Client: The target is the ribonuclease VapC from Pseudomonadota: MYFLDTNICAYFISRRYPAVTARFRAVEPHELAISALVAAELAYGVEHSTRVEQNRLALEGFMRLIKVVPWDASAMWHFAQHKTRLKRLDQPIGELELLIASQALALDAVLVTNNTREFERIDGLKLENWAEGS

The starting nanobody, numbered sequentially, is: QVQLVESGGGLVQAGGSLRLSCAASGFISPNYVERWYRQAPGKEREWVAAIIVILEFDYYADSVKGRFTISRDNAKNTVYLQMNSLKPEDTAVYYCNVEGISTGRKREDYWGQGTQVTVSA

Structure prediction before any mutation:
Amino acid sequence: MYFLDTNICAYFISRRYPAVTARFRAVEPHELAISALVAAELAYGVEHSTRVEQNRLALEGFMRLIKVVPWDASAMWHFAQHKTRLKRLDQPIGELELLIASQALALDAVLVTNNTREFERIDGLKLENWAEGS
Amino acid sequence: QVQLVESGGGLVQAGGSLRLSCAASGFISPNYVERWYRQAPGKEREWVAAIIVILEFDYYADSVKGRFTISRDNAKNTVYLQMNSLKPEDTAVYYCNVEGISTGRKREDYWGQGTQVTVSA
């Protein structure tokens, strides 16, 4: 399972990043997933945009390609443990990023992000960057 | 009212090619997903190919990747399935499916009646 962050999804939807499009084309569609939290961020980006109707249609089309996974209690101890560890190290991560990463850990998924430096601080998290080589 | 009409099926020898067409009428919006499915006798209907129109993104089942191509002619409101290097296991009834994304309305699935493809050894 490939678990996509918000930026990777936006890069794909915009069609401006051929390397990202090539990776989407290379994987089986049933292996592509996003958190419901990522879906909420994408929806906010649509509502905040200057072309709301066009962008909403594009997002709805995208949601036909991928699976949306609700956040549930299977991720709660991953979230708590990593938040505590990073706080004790004085190296906090964004709360939304940590929620998404904790879900990826619970699913044993590969988190796909262009911000691997942020997520590398989370032990055991599998990472890929599909935005390389634009 | 949306209507889908498939055509282009027939009998072909293994290694041959066919092009299926799905002509749609009654569409109001170009923002939708167009798909091809197939059903062999005694088997479940299986997905073959899809195109997400607004994203211009086509994708395929592994069994047909590299041999089949889905495409769309926006002027004719028609989707095509180009089938090359056909094998006997491609023998099935092929169905066109269109999923409408309506602004502020419920989503609706539309299906054609199917076209038979038979690939002889």
């Amino acid at each position: 399972m490939y678990f996509l962050d918000t930026n990777i999804c936006a890069y794909f939807i915009s069609r401006r990043y051929p390397a990202v499009t090539a990776r989407f084309r290379a994987v089986e569609p049933h292996e592509l997933a996003i958190s419901a939290l990522v879906a909420a961020e994408l929806a906010y980006g649509v509502e905040h945009s200057t072309r709301v109707e066009q962008n909403r249609l594009a997002l709805e089309g995208f949601m036909r390609l991928i699976k949306v996974v609700p956040w549930d209690a299977s991720a709660m101890w991953h979230f708590a443990q990593h938040k505590t560890r990073l706080k004790r190290l004085d190296q906090p991560i964004g709360e939304l990023e940590l929620l998404i990463a904790s879900q990826a850990l619970a699913l044993d998924a590969v988190l796909v992000t262009n911000n691997t430096r942020e997520f590398e601080r989370i032990d055991g998290l599998k990472l890929e960057n599909w935005a390389e080589g634009s | 009212q949306v209507q889908l009409v498939e055509s282009g099926g027939g009998l072909v020898q293994a290694g041959g090619s066919l092009r299926l067409s799905c002509a749609a009428s009654g569409f109001i919006s170009p923002n939708y997903v167009e798909r091809w499915y197939r059903q062999a006798p005694g088997k479940e209907r299986e997905w073959v190919a899809a195109i997400i129109v607004i994203l211009e993104f086509d994708y395929y089942a592994d069994s047909v990747k590299g041999r089949f191509t889905i495409s769309r002619d926006n002027a004719k409101n028609t989707v095509y399935l180009q089938m090359n290097s056909l094998k006997p296991e491609d023998t099935a009834v092929y169905y066109c499916n269109v999923e409408g994304i309506s602004t502020g309305r419920k989503r609706e699935d539309y299906w054609g009646q199917g076209t038979q493809v038979t690939v002889s050894a």

Consultant: All the structures and binding effects here are computed, not measured.

Client: What does I52R + L55I do? In the binder's CDR2, Ile52 rests on the target's Gly61 and Leu65, and Leu55 on its Ile13, Ala58 and Phe62.

Consultant: Predicted affinity is far lower, with no reliable bound structure. Arginine probably suits this nonpolar patch poorly, though either change could be responsible.

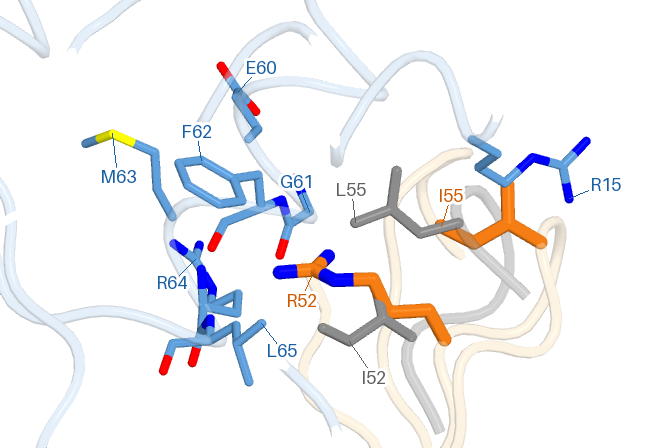
I52R + L55I laid onto the parent's pose near Gly61, Phe62 and Leu65, with old side chains gray, new ones orange and target residues blue. The close-ups each come from a single predicted structure, whose polar contacts are dashed; a bond that most other predictions lack is treated as absent in the text.

Client: And F57I + I101Y? Phe57 nestles among the target's Phe12, Thr21, Phe24, Arg25 and Leu65, while Ile101 in CDR3 meets its Glu60.

Consultant: The pair is predicted to impair binding severely, leaving the placement uncertain. Isoleucine may fill the ring's space badly, but its effect is inseparable from the tyrosine's.

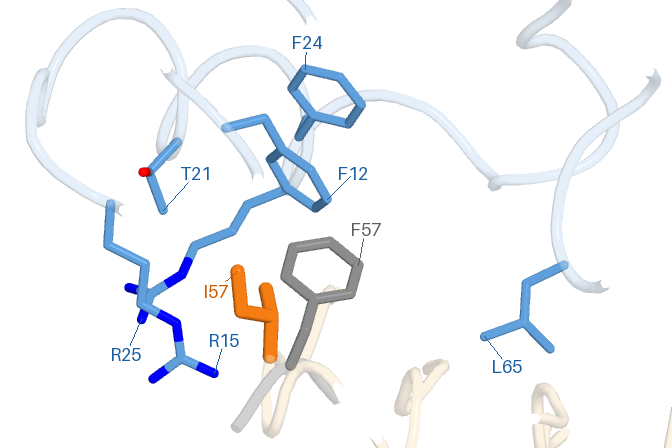
F57I beside the target's Phe12, Phe24 and Leu65.

Client: What about L55F + Y59F? Leu55 sits by the target's Phe62, and Tyr59 covers its Pro29 and Leu65.

Consultant: Modelled affinity drops sharply, and no convincing complex emerges. A ring at 55 could be too bulky, or the hydroxyl at 59 could matter.

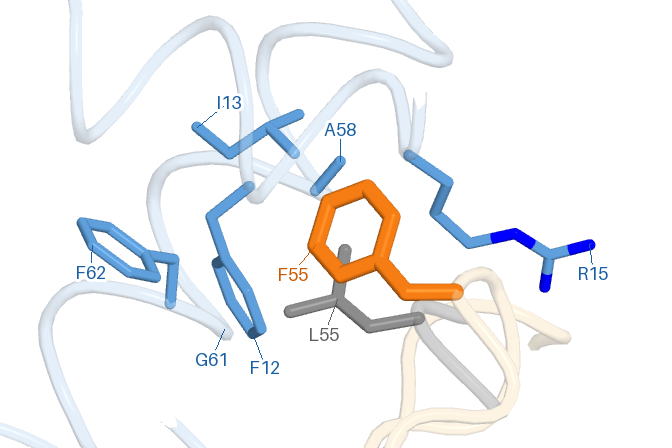
L55F near the target's Ile13, Ala58 and Phe62.

Client: Take N31L + R107Y. Asn31 in CDR1 touches the target's Leu57, and Arg107 in CDR3 lies against its similarly charged Arg64.

Consultant: Predicted affinity is much lower. Removing a repulsion sounds helpful, but without a dependable pose the cause of the loss stays unclear.

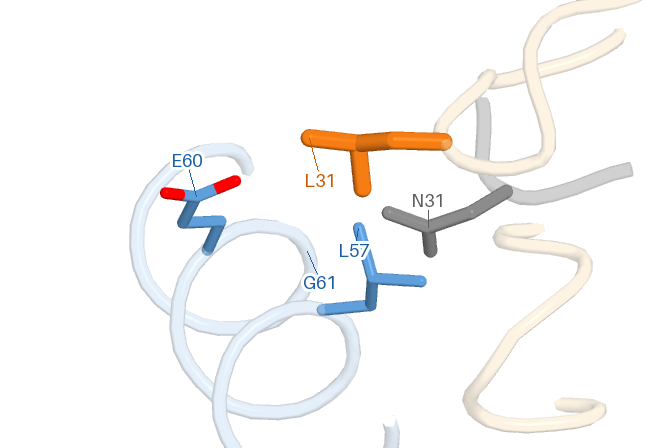
N31L near the target's Leu57 and Glu60.

Client: How does E108Y fare? Glu108, in CDR3, has no lasting contact with the target.

Consultant: It is predicted to improve binding, so this mutant becomes the parent sequence. Tyr108 also makes no lasting contact, but CDR1 engages differently: Pro30 replaces Asn31 on the target's Leu57, and Tyr32 gains its Glu60 and Arg64. The benefit is presumably indirect, through loop positioning.

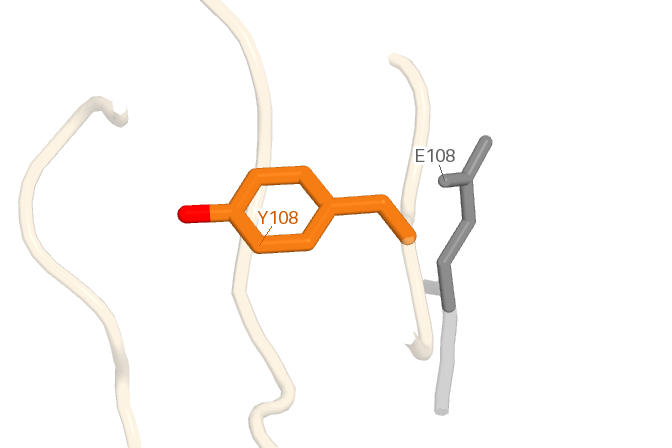
E108Y, with no target residue near enough to draw.

Client: What of F57Y + R107K? Phe57 occupies the site around the target's Phe24, and Arg107, still near Arg64, now forms a salt bridge with its Glu60.

Consultant: Conservative as they look, these changes are predicted to impair binding greatly, and the pose becomes unreliable. The added hydroxyl may fit badly, or lysine may not reproduce arginine's pairing.

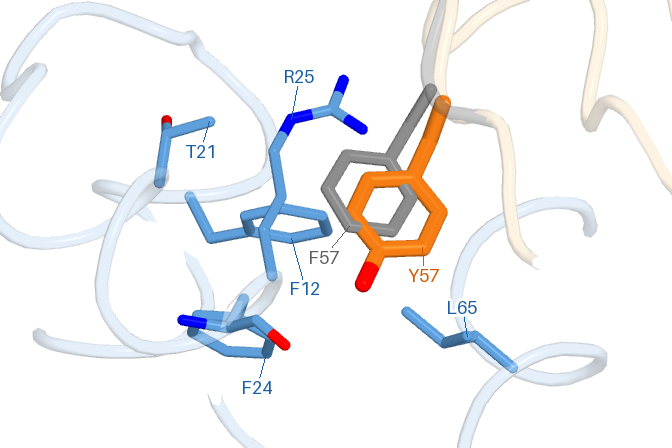
F57Y among the target's Phe12, Thr21, Phe24 and Arg25.

Client: And V33T + D58L? Val33 leans on the target's Arg64, and Asp58 holds its Arg25 by a salt bridge and a backbone hydrogen bond.

Consultant: Computed affinity falls steeply, with no trustworthy placement. Leucine cannot form that salt bridge, a plausible cost, although the more polar threonine may contribute.

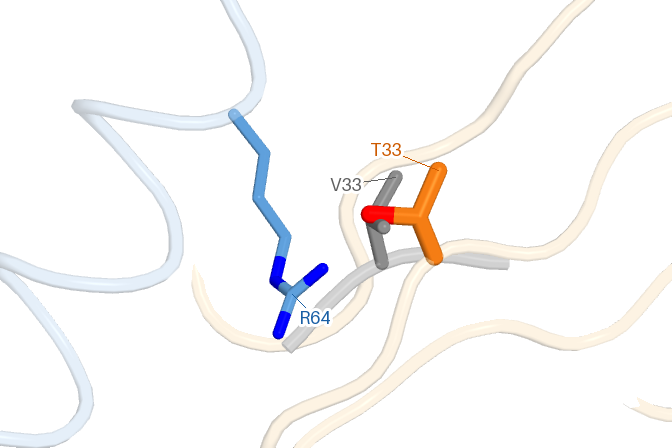
V33T beside the target's Arg64.

Client: Consider L55E + I101M. Leu55 contacts the target's Ile13, Ala58 and Phe62, with a backbone hydrogen bond to Arg15, while Ile101 only grazes its Leu57.

Consultant: Predicted affinity is far lower, and the complex is poorly defined. Burying a carboxylate among nonpolar residues is the likelier problem, though methionine is not cleared.

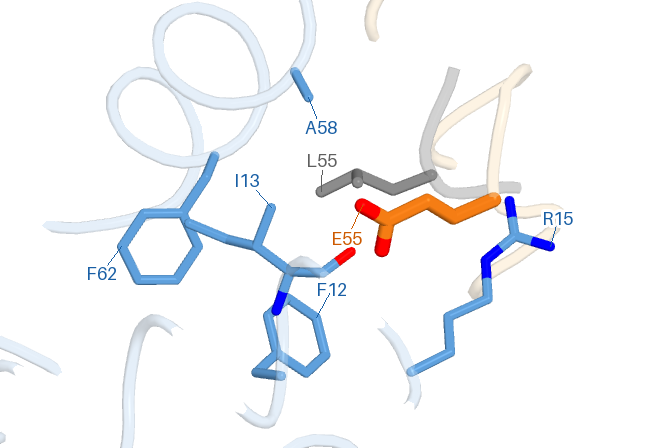
L55E near the target's Ile13, Arg15 and Phe62.

Client: What happens with Y32N? Tyr32 lies across the target's Leu57, Glu60 and Arg64.

Consultant: This is predicted to impair binding. Asn32 keeps no stable contact, and Ile52 leaves the target's Leu65. Asn31 returns to Leu57 and hydrogen-bonds to Glu60, apparently too little to replace the ring's broad surface.

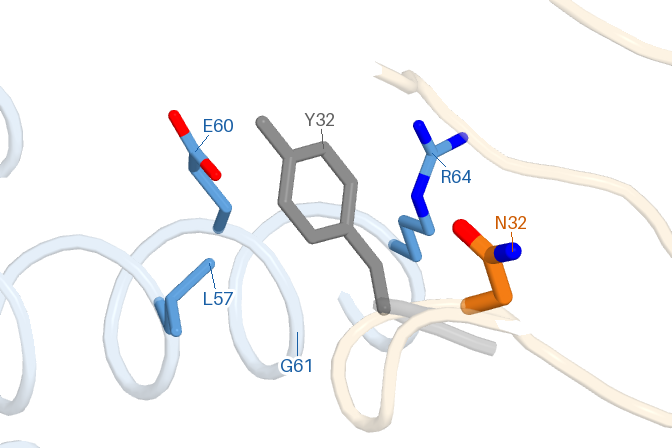
Y32N near the target's Leu57, Glu60 and Arg64.

Client: How about I54V + S102T? Ile54 rests on the target's Leu57 and Ala58, and Ser102 has no persistent contact.

Consultant: Predicted affinity is higher, and both changes enter the parent sequence. Val54 keeps the same partners, so a smaller side chain seems sufficient, while Thr102 stays off the interface. The contacts do not explain the gain or show which change supplies it.

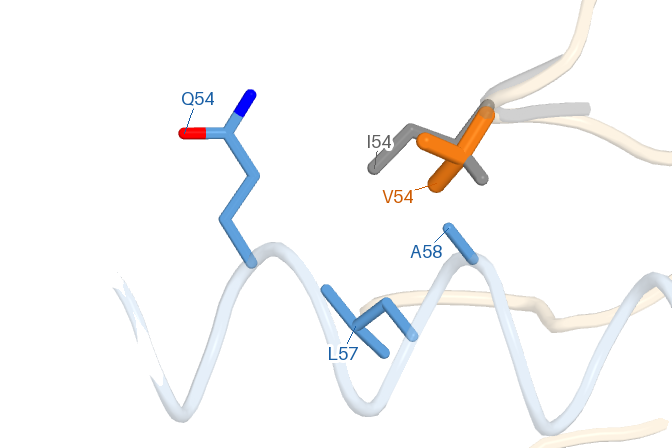
I54V beside the target's Leu57 and Ala58.

Client: And F57V alone? Phe57 still sits among the target's Phe12, Thr21, Phe24, Arg25 and Leu65.

Consultant: That single change is predicted to impair binding drastically, leaving no credible pose. Valine is hydrophobic too, so the site probably needs the ring's size and flat shape.

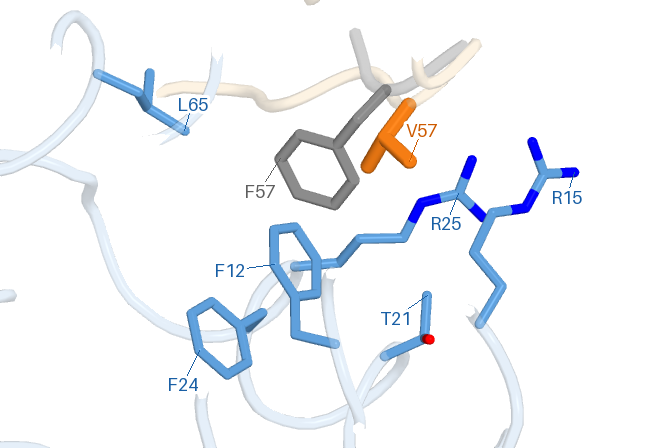
F57V near the target's Phe12, Phe24 and Leu65.

Client: What does G100P + R105G do? Both are in CDR3, where Gly100 makes no regular contact and Arg105 lies near the target's positive Arg56.

Consultant: The pair is predicted to improve binding and joins the parent sequence. Neither new residue holds the target, but the nanobody shifts. Framework Trp47 meets the target's Pro29 and Asp62 gains a backbone hydrogen bond to Glu28, while Pro30 and Tyr32 leave Leu57 and Tyr32 also leaves Glu60. Less repulsion, a loop stiffened by proline, or both could be responsible.

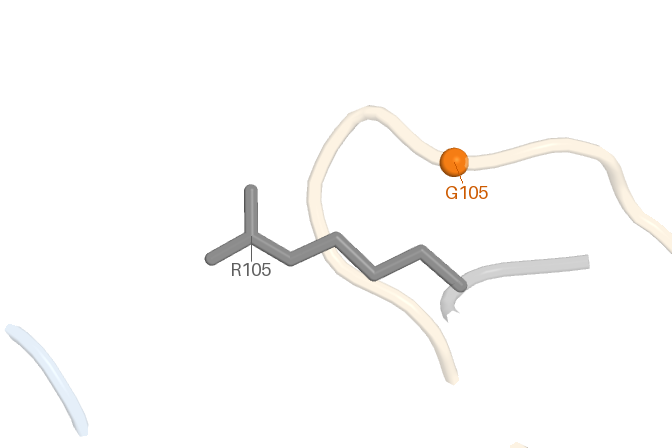
R105G with the earlier binder laid onto the mutant's pose and no target residue near enough to draw.

Client: What about I52F + D58N? Ile52 covers the target's Gly61 and Leu65, and Asp58 pairs with its Arg25.

Consultant: Here predicted affinity is much lower. Phe52 moves from Gly61 to the target's Arg64 while keeping Leu65, Asn58 merely brushes Arg25, and Leu55 loses Ala58. Extra bulk and the missing salt bridge may both count.

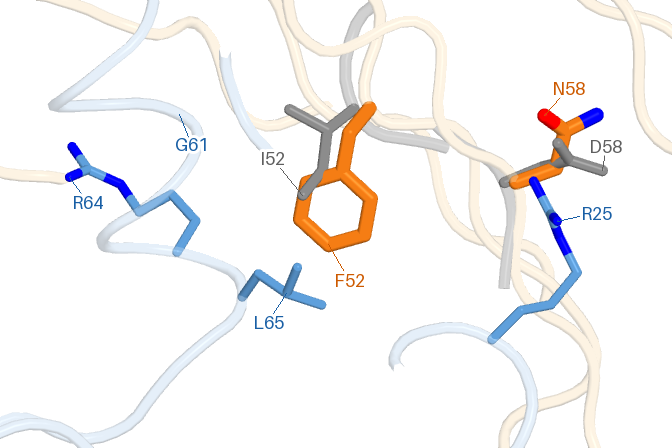
I52F + D58N near the target's Arg25, Gly61, Arg64 and Leu65.

Client: And I52H, at that same contact with the target's Gly61 and Leu65?

Consultant: It is predicted to impair binding heavily. His52 hydrogen-bonds to the Gly61 backbone but gives up Leu65, while Val33 loses the target's Arg64 and Leu55 its Ala58. A new hydrogen bond seems poor compensation for a snug aliphatic fit.

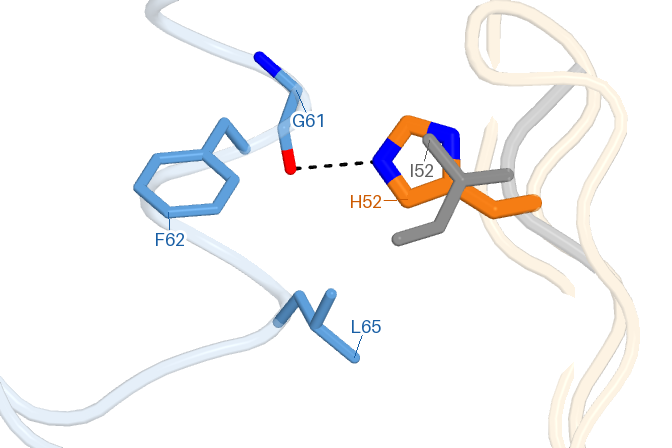
I52H beside the target's Gly61, Phe62 and Leu65.

Client: How does E56D compare? Glu56 lies along the target's Arg15 and forms a salt bridge with it.

Consultant: Predicted affinity is essentially unchanged, and the parent sequence keeps glutamate. The shorter Asp56 hardly reaches Arg15, suggesting that this bridge adds little, at least while a negative charge stays nearby.

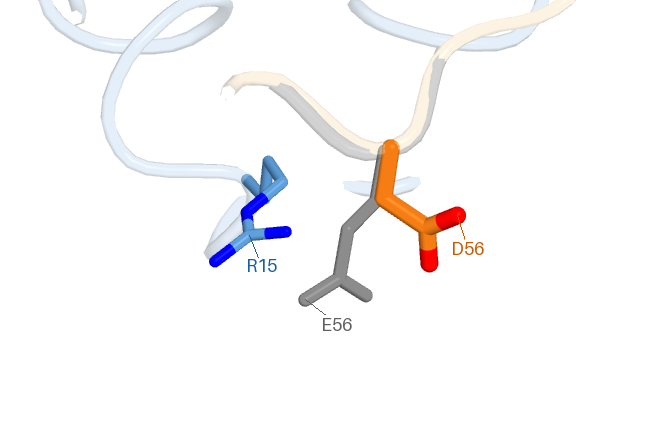
E56D beside the target's Arg15.

Client: What of I52T + Y59F? Ile52 touches the target's Gly61 and Leu65, and Tyr59 its Pro29 and Leu65.

Consultant: A large loss of affinity is predicted. Thr52 retains only Leu65, whereas Phe59 keeps its partners and adds the target's Phe24. Phe57 loses Leu65, and Glu56 its salt bridge. The smaller, polar threonine is suspect, but both mutants carrying Y59F fare badly, so it may contribute.

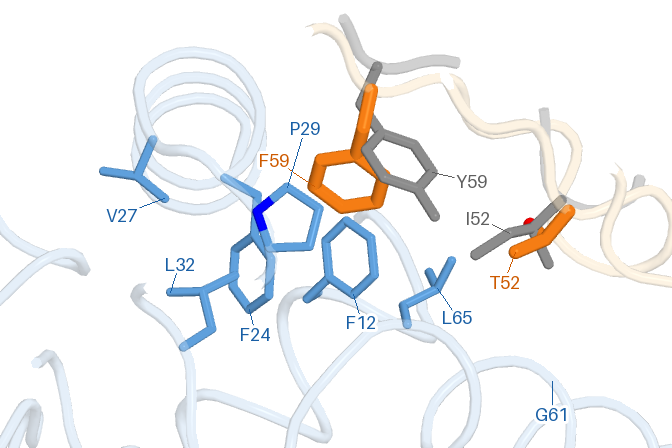
I52T + Y59F near the target's Phe24, Pro29, Gly61 and Leu65.

Client: And L55V + R107G? Leu55 now contacts the target's Ala58 and Phe62, and Arg107 lies against its Arg64.

Consultant: Together they are predicted to impair binding greatly. Val55 reaches Ala58 but not Phe62, and Gly107 makes no lasting contact, though Glu99 settles against Arg64. Valine may be too short, and Arg107 may be useful despite its charge.

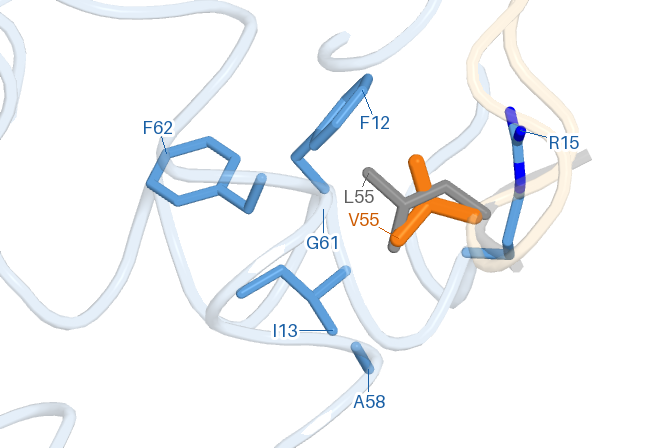
L55V near the target's Ala58 and Phe62.

Client: Which design comes out best?

Consultant: The one carrying I54V + G100P + S102T + R105G + E108Y, with a confidently modelled interface and far higher predicted affinity than the start: QVQLVESGGGLVQAGGSLRLSCAASGFISPNYVERWYRQAPGKEREWVAAIIVVLEFDYYADSVKGRFTISRDNAKNTVYLQMNSLKPEDTAVYYCNVEPITTGGKRYDYWGQGTQVTVSA

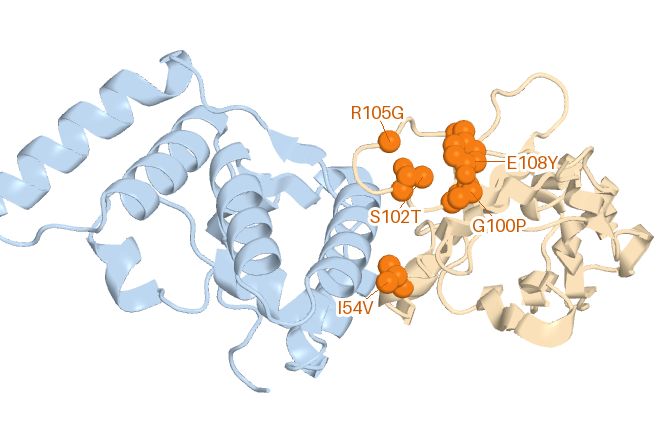
The final complex, with the target pale blue, the binder pale orange and the changed side chains as orange spheres.

Client: So what does this target want from a binder?

Consultant: The predictions favor a hydrophobic CDR2 closely fitted to the target's helices. The clearest preferences are phenylalanine at binder position 57, among the target's Phe12, Phe24 and Leu65, and isoleucine at 52, over Gly61 and Leu65. Valine suffices at 54. Leu55 and Tyr59 look worth keeping, although they change only in pairs.

Around that core, the binder's Asp58 and Glu99 pair with the target's Arg25 and Arg64, while position 56 accepts either acidic residue. Tyrosine outperforms asparagine at 32, at least before the pose shifts, and every mutant replacing Arg107 fares badly, though always with a second change.

The predictions argue against shrinking Phe57 or putting bulkier or polar side chains at 52 and 55. Every mutant with a predicted gain includes a CDR3 change with little direct contact, so that loop looks the most promising place to explore.